# Mutating an antibody Fv against a Methylobacterium DUF6894 protein

The target was a DUF6894 domain-containing protein from Methylobacterium, and the sequence used may represent just one domain of it.

Target sequence: MAERYYFRLSSDGETIEDEVGVLAASIAQAEAEALVLIEEFRRAGDLPDAGEGWRMEIHDGAGTVLRTLQLS

Starting Fv: VH: QVQLKQSGPGLVQPGGSLSITCTVSGFSLTKFSIHWVRQSPGKGLEWLGVIRYNGKTLYNTPFTSRLSINKDNSKSQVFFKMNSLQSNDTAIYYCARFSISSFGAFLYWGQGTLVTVSA VL: DIQMTQSPVILSVSPGERVSFSCRASQSVSISLHWYQQRTNGSPRLLIKYASTLASGIPSRFSGSGSGTDFTLSINSVESEDIADYYCQQSYEYPYTFGAGTKLELK

Predicted structure:
């Protein structure tokens, strides 16, 4: 059954929330979609400065963090 | 309730300047970049440039000499200015934003500002 | 710059028919290809992101497929509210570029 997953960007004291999320059949599918987004961020040069330790956290609708992916 | 609201339509003389204000609500300009796209009869939809969350800009090459995008984070306003307009600059001008999960895809659009360059 | 070519220029259909819109990129854009609907006097509306992912709130009759250079948007049963112009856009590299659009109209 598909669920909605959200991709939060996080660093020290900073978060950028994903208000839309993606509908995915599993956390594995959501993670695959997140990896595509990370590559898109990198190509655009729109990532926060690489040395700032930004991460993408994948959470469910209840706010539970299910995966953490490094951006750099 | 992300919203992008643009200042109203404009009439510009050839050689004149265009200024549009995009006022945003429901998010912070310190966290999201604002892109500009125009739609004209001759060239359709064209990406013009971006002002990034950190204030840095990137302009599409044909516009680098005459386009300036600035913002005031505290007023939630982005300012689009283009100089030396000619008749083929007649278009609807839009501000637009991605979401994190829709990066590269314009999920949110302003209502558009019709700009007419008179003869 | 990556050129996006859409075909046909106009699609004329009856309600309930299946339609497909074509978008071709001048070089590979991987899956960084998005589709928009634009109704008369409206702003563009995101339909499909990353070639095949339905945007939030978009009816399931819309679908997208493709990768690399050849992409397709489909409506499996056209409704009257689908009458609009449809555009593809690549985000693989700056400058972002759009196709010239396909107009969907009723017979």
């Amino acid at each position: 059954m598909a669920e909605r997953y959200y991709f939060r960007l996080s660093s020290d004291g900073e978060t950028i929330e994903d208000e839309v999320g993606v509908l995915a059949a599993s956390i594995a599918q959501a993670e695959a979609e997140a990896l595509v987004l990370i590559e898109e961020f990198r190509r655009a040069g729109d990532l926060p400065d690489a040395g700032e330790g930004w991460r993408m956290e994948i959470h469910d609708g209840a706010g539970t963090v299910l995966r953490t992916l490094q951006l750099s | 309730q992300v919203q992008l609201k643009q200042s109203g339509p404009g009439l510009v003389q050839p050689g004149g300047s265009l200024s549009i204000t995009c006022t945003v609500s429901g998010f912070s300009l310190t966290k999201f970049s604002i892109h500009w796209v125009r739609q004209s009869p001759g060239k359709g939809l064209e990406w013009l440039g971006v002002i990034r969350y950190n204030g840095k800009t990137l302009y599409n090459t044909p516009f680098t000499s005459r386009l300036s995008i600035n913002k005031d984070n505290s007023k939630s306003q982005v300012f689009f200015k283009m100089n030396s307009l000619q008749s083929n600059d007649t278009a609807i001008y839009y501000c637009a934003r991605f979401s994190i999960s829709s990066f590269g895809a314009f999920l949110y659009w302003g209502q558009g500002t019709l700009v007419t360059v008179s003869a | 710059d990556i050129q996006m070519t859409q075909s046909p220029v106009i699609l004329s259909v009856s309600p309930g028919e299946r339609v497909s819109f074509s978008c071709r990129a001048s070089q590979s854009v991987s899956i960084s290809l998005h589709w928009y609907q634009q109704r008369t006097n409206g702003s563009p509306r995101l339909l499909i992101k990353y070639a095949s992912t339905l945007a939030s709130g978009i009816p399931s009759r819309f679908s997208g497929s493709g990768s690399g250079t050849d992409f397709t948007l489909s409506i499996n049963s056209v409704e009257s509210e689908d009458i609009a112009d449809y555009y593809c856009q690549q985000s693989y590299e700056y400058p972002y570029t759009f196709g010239a659009g396909t107009k969907l109209e009723l017979k």

Numbering is sequential along each chain, with no antibody scheme applied. H: marks the binder's heavy chain and L: its light chain, while residues without a prefix belong to the target.

The site spanned strand residues F7, L9, T15 and I16, an acidic loop from E17 to G21, a helical face from V36 to A44, and the following loop around D46. All structures and binding effects here came from calculation, with no experimental measurement. Each candidate was made from, and compared with, the best design so far, called the reference.

## CDR-H3 and the light chain's contacts with the helix

The first candidate combined H:S99Y with L:S32H, and predicted affinity fell sharply. In the reference, H:S99 only grazed D18, E19 and V20, while L:S32 hydrogen bonded to E40 and R43. The mutant could not be placed reliably on the target, so its contacts were unknown. Either ring may have been too large for a serine's space.

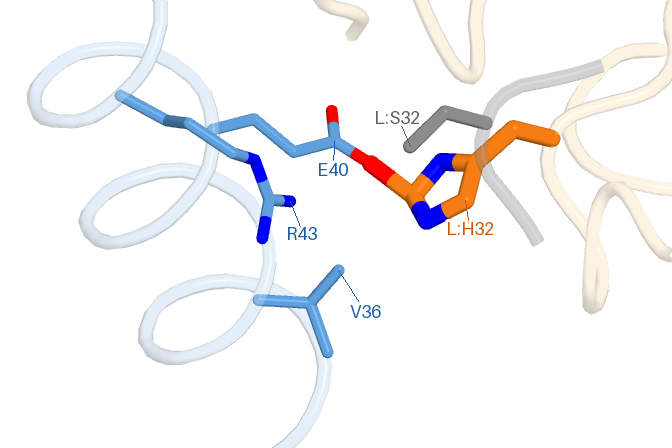
L:S32H near V36, E40 and R43, with the old side chain in gray, the new one in orange and target residues in blue. Each close-up shows one of several predicted models, with close polar atoms joined by dashes; some don't hold up in repeat predictions, and the text doesn't count them.

L:S91K, in CDR-L3, was disfavored by the calculation. The serine's hydrogen bond to E40 gave way to a salt bridge and packing against the same glutamate, but L:S32 lost its bond to R43. Although the charges were complementary, the long lysine seems to have disturbed the neighboring polar contacts.

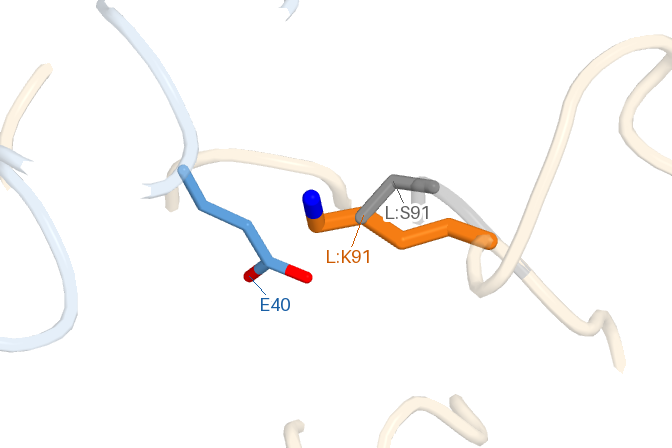
L:S91K beside target residue E40.

With H:I100T and H:Y108W together, predicted affinity dropped steeply. H:I100 had rested against F7, L9, I16, D18 and F41, and H:Y108 had both packed against E19 and hydrogen bonded to it. No dependable pose emerged for the mutant. Threonine would bring a hydroxyl into a largely hydrophobic patch and tryptophan would remove the tyrosine's hydroxyl, so either could have contributed.

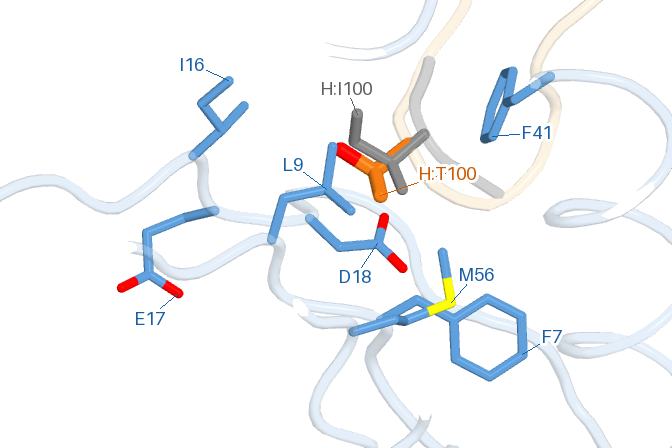
H:I100T among F7, L9, I16, E17, D18, F41 and M56.

The calculation disfavored the pairing of H:Y108F and L:S91Q. Phenylalanine, which lacks the hydroxyl, held no steady contact with the target. Glutamine kept the hydrogen bond to E40, but the bond from L:S32 to R43 disappeared, as it had with lysine. New packing of H:V2 against E19 and of H:Y53 against L47 and P48 apparently did not compensate.

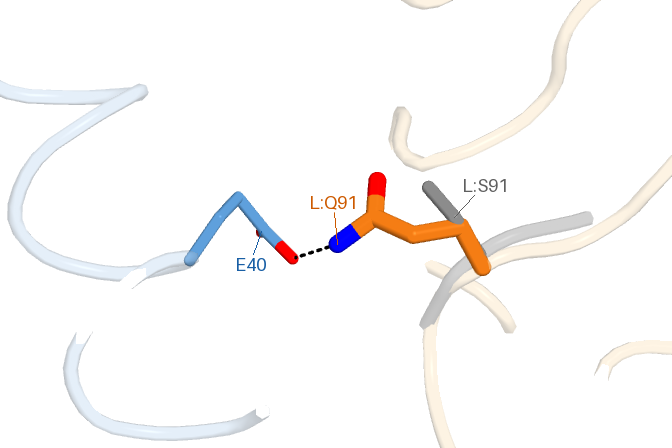
L:S91Q next to E40.

H:G104R with L:S32W was strongly disfavored by the calculation. H:G104 had lain at the edge of contact with E40, the glutamate bonded by L:S32. Arginine might seem a natural partner for that acid, but the complex could not be modelled with confidence. Two bulky side chains aimed at the same part of the helix may have left it too crowded.

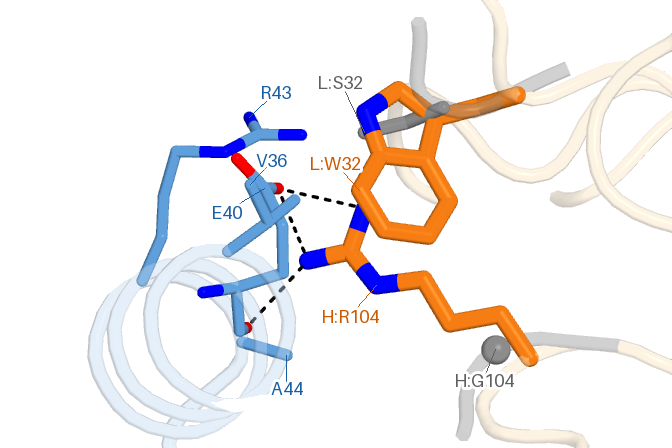
L:S32W and H:G104R with V36, E40, R43 and A44.

## The strand edge, the acidic loop and nearby positions

Predicted affinity fell when H:K31R was combined with L:Y92F. In CDR-H1, arginine preserved the lysine's hydrogen bond to the T15 backbone but not its packing against I16. L:F92 kept the tyrosine's backbone hydrogen bond and packing with R43. Elsewhere, H:Y108 stopped packing against E19. The visible losses were on the heavy chain, although this pair alone could not assign the cause.

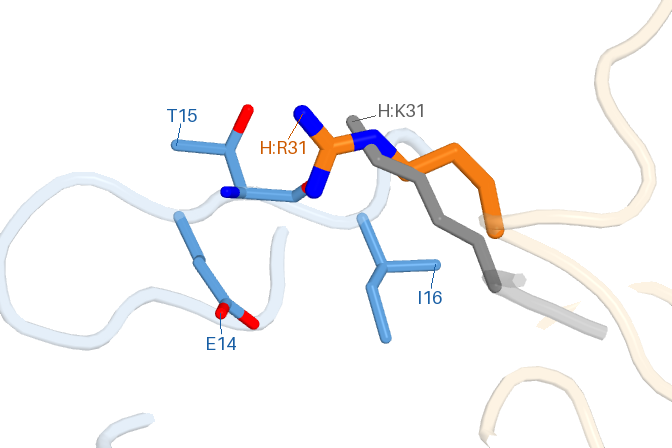
H:K31R alongside E14, T15 and I16.

H:S99T plus L:S32P also lowered predicted affinity. Threonine turned a marginal contact into hydrogen bonds with D18 and E19 and packing against V20. Proline, having no hydrogen bond donor, merely leaned on E40 where serine had bonded to E40 and R43, and L:S91 lost its bond to E40 too. Losses at the helix may have outweighed gains at the loop.

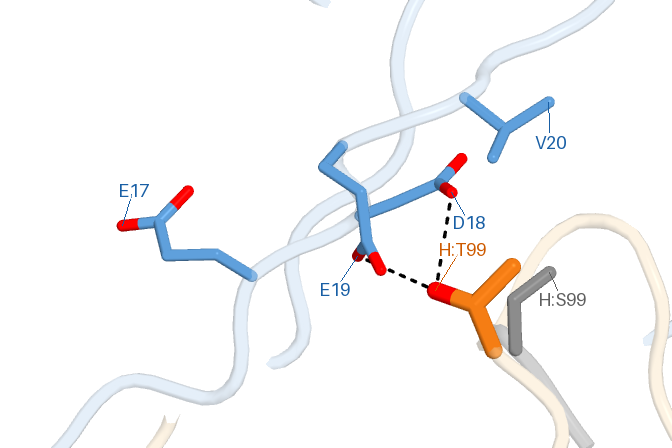
H:S99T beside E17, D18, E19 and V20.

For H:F106L with L:A55S, predicted affinity rose, and this candidate became the reference. Neither position, in CDR-H3 and CDR-L2 respectively, touched the target steadily before or after. The only gain was packing between H:R52 and D46, already partners in a salt bridge. An indirect adjustment of the loops was plausible, but neither mutation could be credited separately.

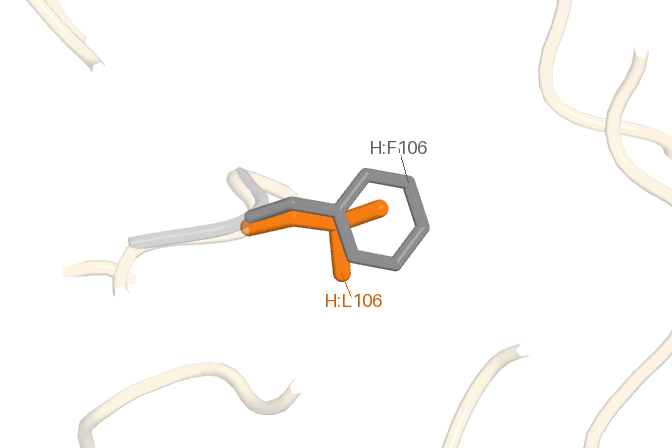
H:F106L, with no target residue close enough to be drawn.

## The helical face and the loop beyond it

H:S99T was next paired with L:Y50W, and the calculation disfavored the result heavily. Threonine made the same contacts with D18, E19 and V20 as before. In CDR-L2, tyrosine had lain across V36, L37 and E40, whereas tryptophan reached only L37. Also lost were the packing of L:I31 against V36 and of H:R52 against D46, and the bond from L:S91 to E40. The larger ring may have fitted the helix poorly, but that bond vanished in both H:S99T candidates, so threonine could not be assumed harmless.

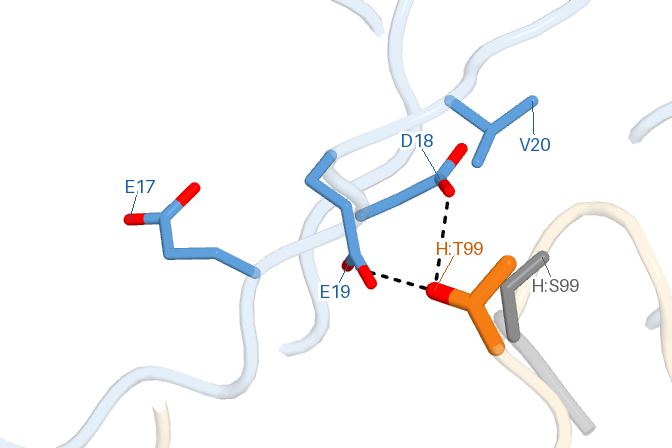
H:S99T with loop residues E17, D18, E19 and V20.

Combining H:F98I and L:Y92W brought predicted affinity down. Position H:98 had no steady target contact with either side chain, and tryptophan reproduced the tyrosine's backbone hydrogen bond and packing with R43. The contacts did not explain the decline.

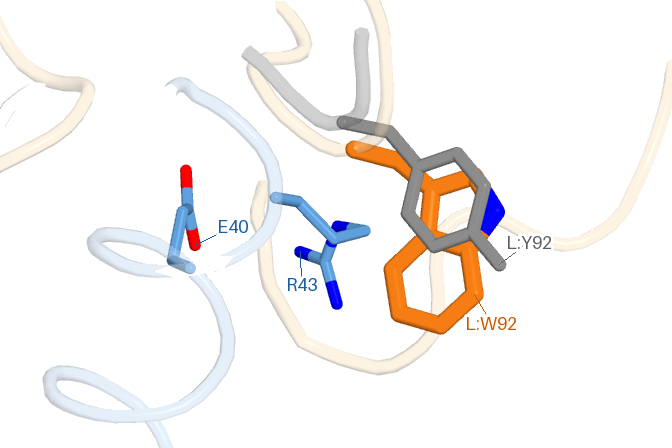
L:Y92W near E40 and R43.

On its own, L:S32G was disfavored by the calculation. Removing the side chain erased the hydrogen bonds to E40 and R43. L:S91 also let go of E40, and H:R52 no longer packed against D46. Smallness was evidently not enough at L:32, where the serine hydroxyl appeared to support a wider polar network.

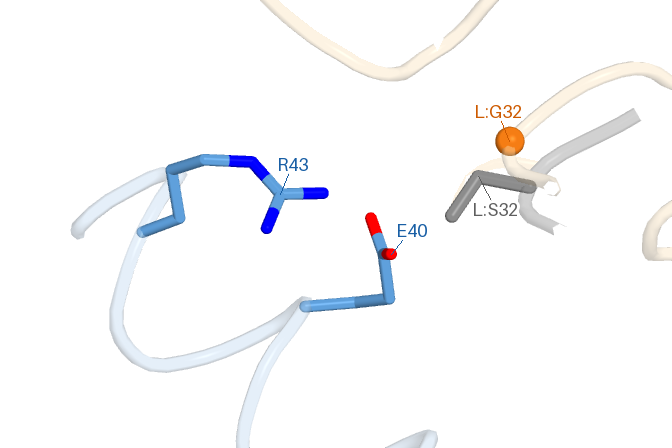
L:S32G facing E40 and R43.

L:Y92F alone left predicted affinity essentially unchanged, and the reference was retained. Phenylalanine kept the backbone hydrogen bond and packing with R43, while H:R52 gained a bond to the G45 backbone. The tyrosine hydroxyl therefore looked dispensable. This pointed to H:K31R as the likelier cost in the earlier pair, though the reference had changed in between.

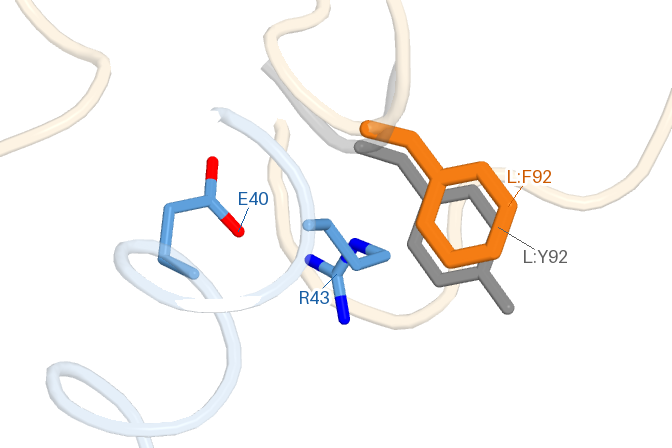
L:Y92F beside E40 and R43.

## CDR-H3 between the strands and the helix

A large fall in predicted affinity followed H:S101R. Serine had nestled against F7 and G21, hydrogen bonding to D18 and the G21 backbone. With arginine, the calculation found no trustworthy binding arrangement. The nearby acids might have suited a positive charge, but the space probably accommodated only a short side chain.

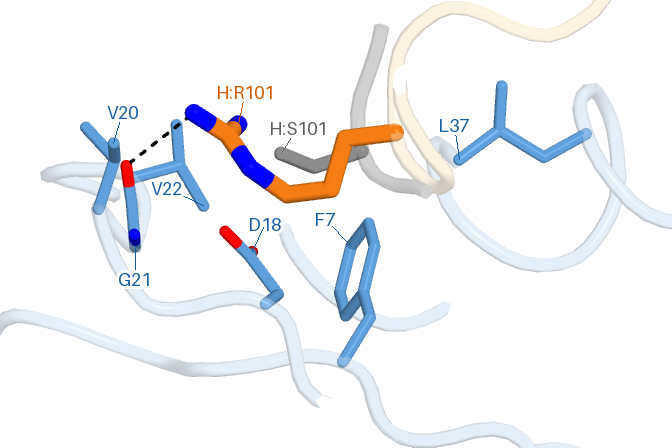
H:S101R among F7, D18, V20, G21, V22 and L37.

H:F98Y was strongly favored by the calculation and was carried forward in the new reference. Neither ring made a steady target contact in this comparison, and L:Y94 even lost a hydrogen bond to D46. The contacts thus left the gain unexplained. The added hydroxyl may have helped hold CDR-H3 in a suitable shape.

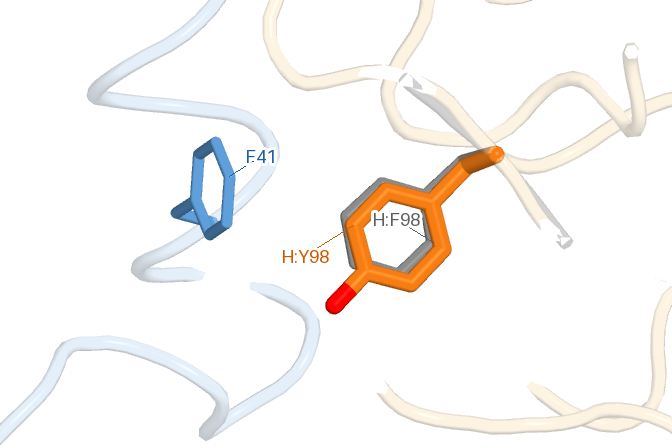
H:F98Y near F41.

H:Y108S sent predicted affinity far lower. Serine offered neither the tyrosine's hydrogen bond to E19 nor its packing, and the binder shifted on the target. H:S101 gained contacts with D18 and the E17 backbone, and H:F103 reached F7, but H:I100 left F7 and I16, and H:F32 left I16. A hydroxyl seemed to be useful here only with a ring to carry it out to E19.

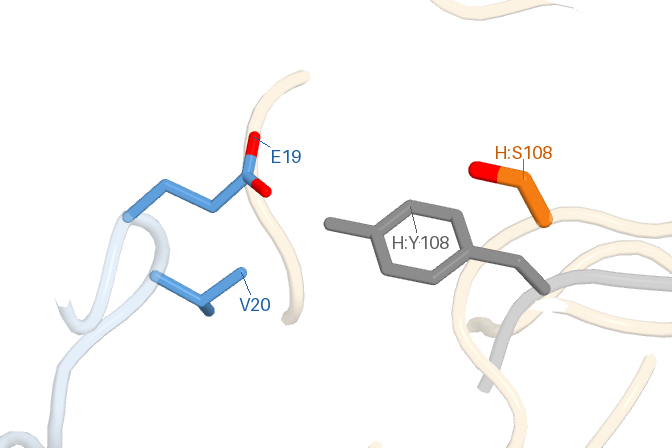
H:Y108S near E19 and V20.

The calculation favored H:L58E together with H:I100V, and both entered the reference. Position H:58, in CDR-H2, had no steady target contact as leucine or glutamate. Valine gave up the isoleucine's contact with I16 but stayed against F7, L9, D18 and F41. The patch evidently tolerated a smaller hydrophobic side chain, though the contacts did not show which mutation produced the gain.

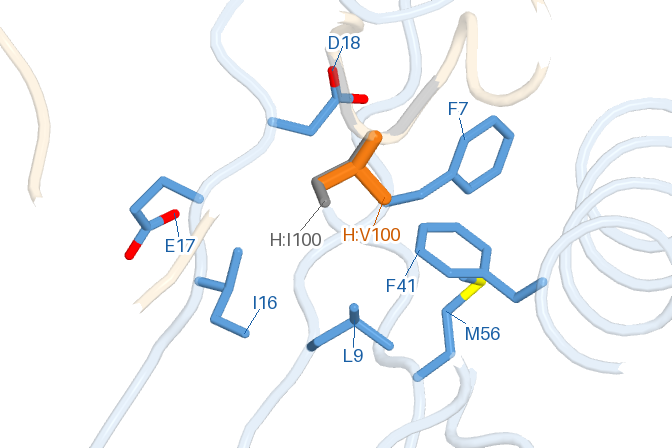
H:I100V among F7, L9, I16, E17, D18, F41 and M56.

With H:V100Y and H:Y108A, predicted affinity fell by a wide margin. Tyrosine touched L9, I16 and F41 but lost the valine's contacts with F7 and D18, and alanine did not reach E19. H:R52 lost its salt bridge and packing with D46, and H:S101 lost its backbone bond to D18. New hydrogen bonds from H:Y53 to the L47 backbone and from H:Y98 to D46 did not make up the difference. Since shortening H:108 had already been costly alone, the share due to H:V100Y remained uncertain.

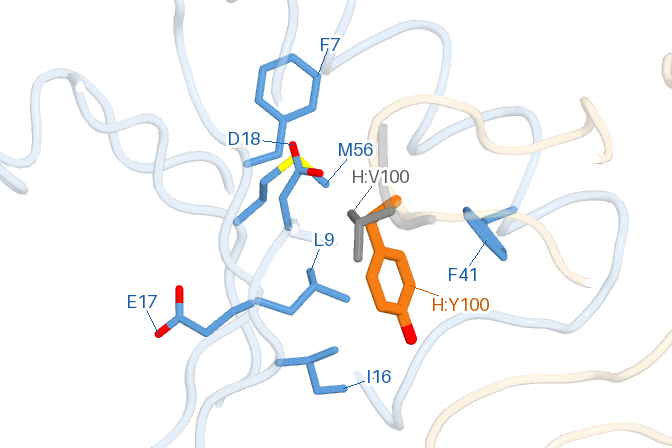
H:V100Y surrounded by F7, L9, I16, E17, D18, F41 and M56.

## What the target wants from a binder

The best design carried H:L58E, H:F98Y, H:I100V, H:F106L and L:A55S. Its predicted affinity was far above that of the starting Fv, and its interface was modelled with confidence.

Final Fv: VH: QVQLKQSGPGLVQPGGSLSITCTVSGFSLTKFSIHWVRQSPGKGLEWLGVIRYNGKTEYNTPFTSRLSINKDNSKSQVFFKMNSLQSNDTAIYYCARYSVSSFGALLYWGQGTLVTVSA VL: DIQMTQSPVILSVSPGERVSFSCRASQSVSISLHWYQQRTNGSPRLLIKYASTLSSGIPSRFSGSGSGTDFTLSINSVESEDIADYYCQQSYEYPYTFGAGTKLELK

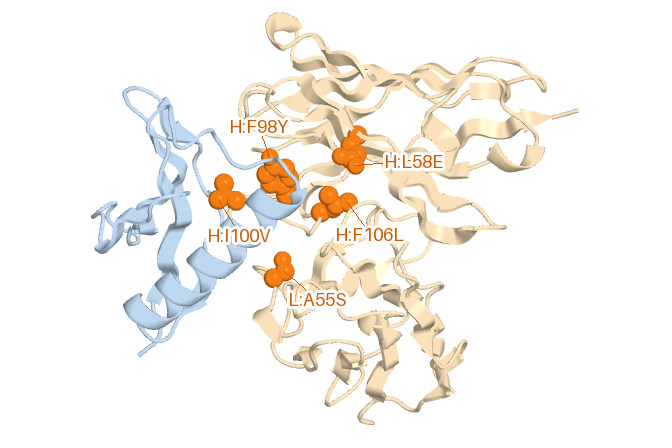
The whole final complex, with the target in pale blue, the binder in pale orange and side chains that differ from the start as orange spheres.

The predictions favored an interface centered on CDR-H3. It had a branched hydrophobic residue at H:100 against F7, L9 and F41, a small serine at H:101 bonded to D18 and G21, and tyrosine at H:108 reaching E19. Tyrosine was preferred to phenylalanine at H:98 and lay against F41 in the final model. H:F103 against the helix, the salt bridge from H:R97 to E19 and that from H:R52 to D46 were also present, but those positions were never mutated.

At the helix, the calculations favored short hydroxyl side chains at L:32 and L:91 for E40 and R43. At L:92, tyrosine and phenylalanine served about equally. L:Y50 across the helix and H:K31 at the strand edge looked worth keeping, although their replacements were tested only in pairs.

The predictions argued against putting long or bulky residues in place of the interface serines, even with a complementary charge, and against removing the L:32 hydroxyl or shortening H:108. The favored candidates preserved the polar contacts with D18, E19, E40 and R43, making conservative changes in CDR-H3 and altering positions with little direct contact.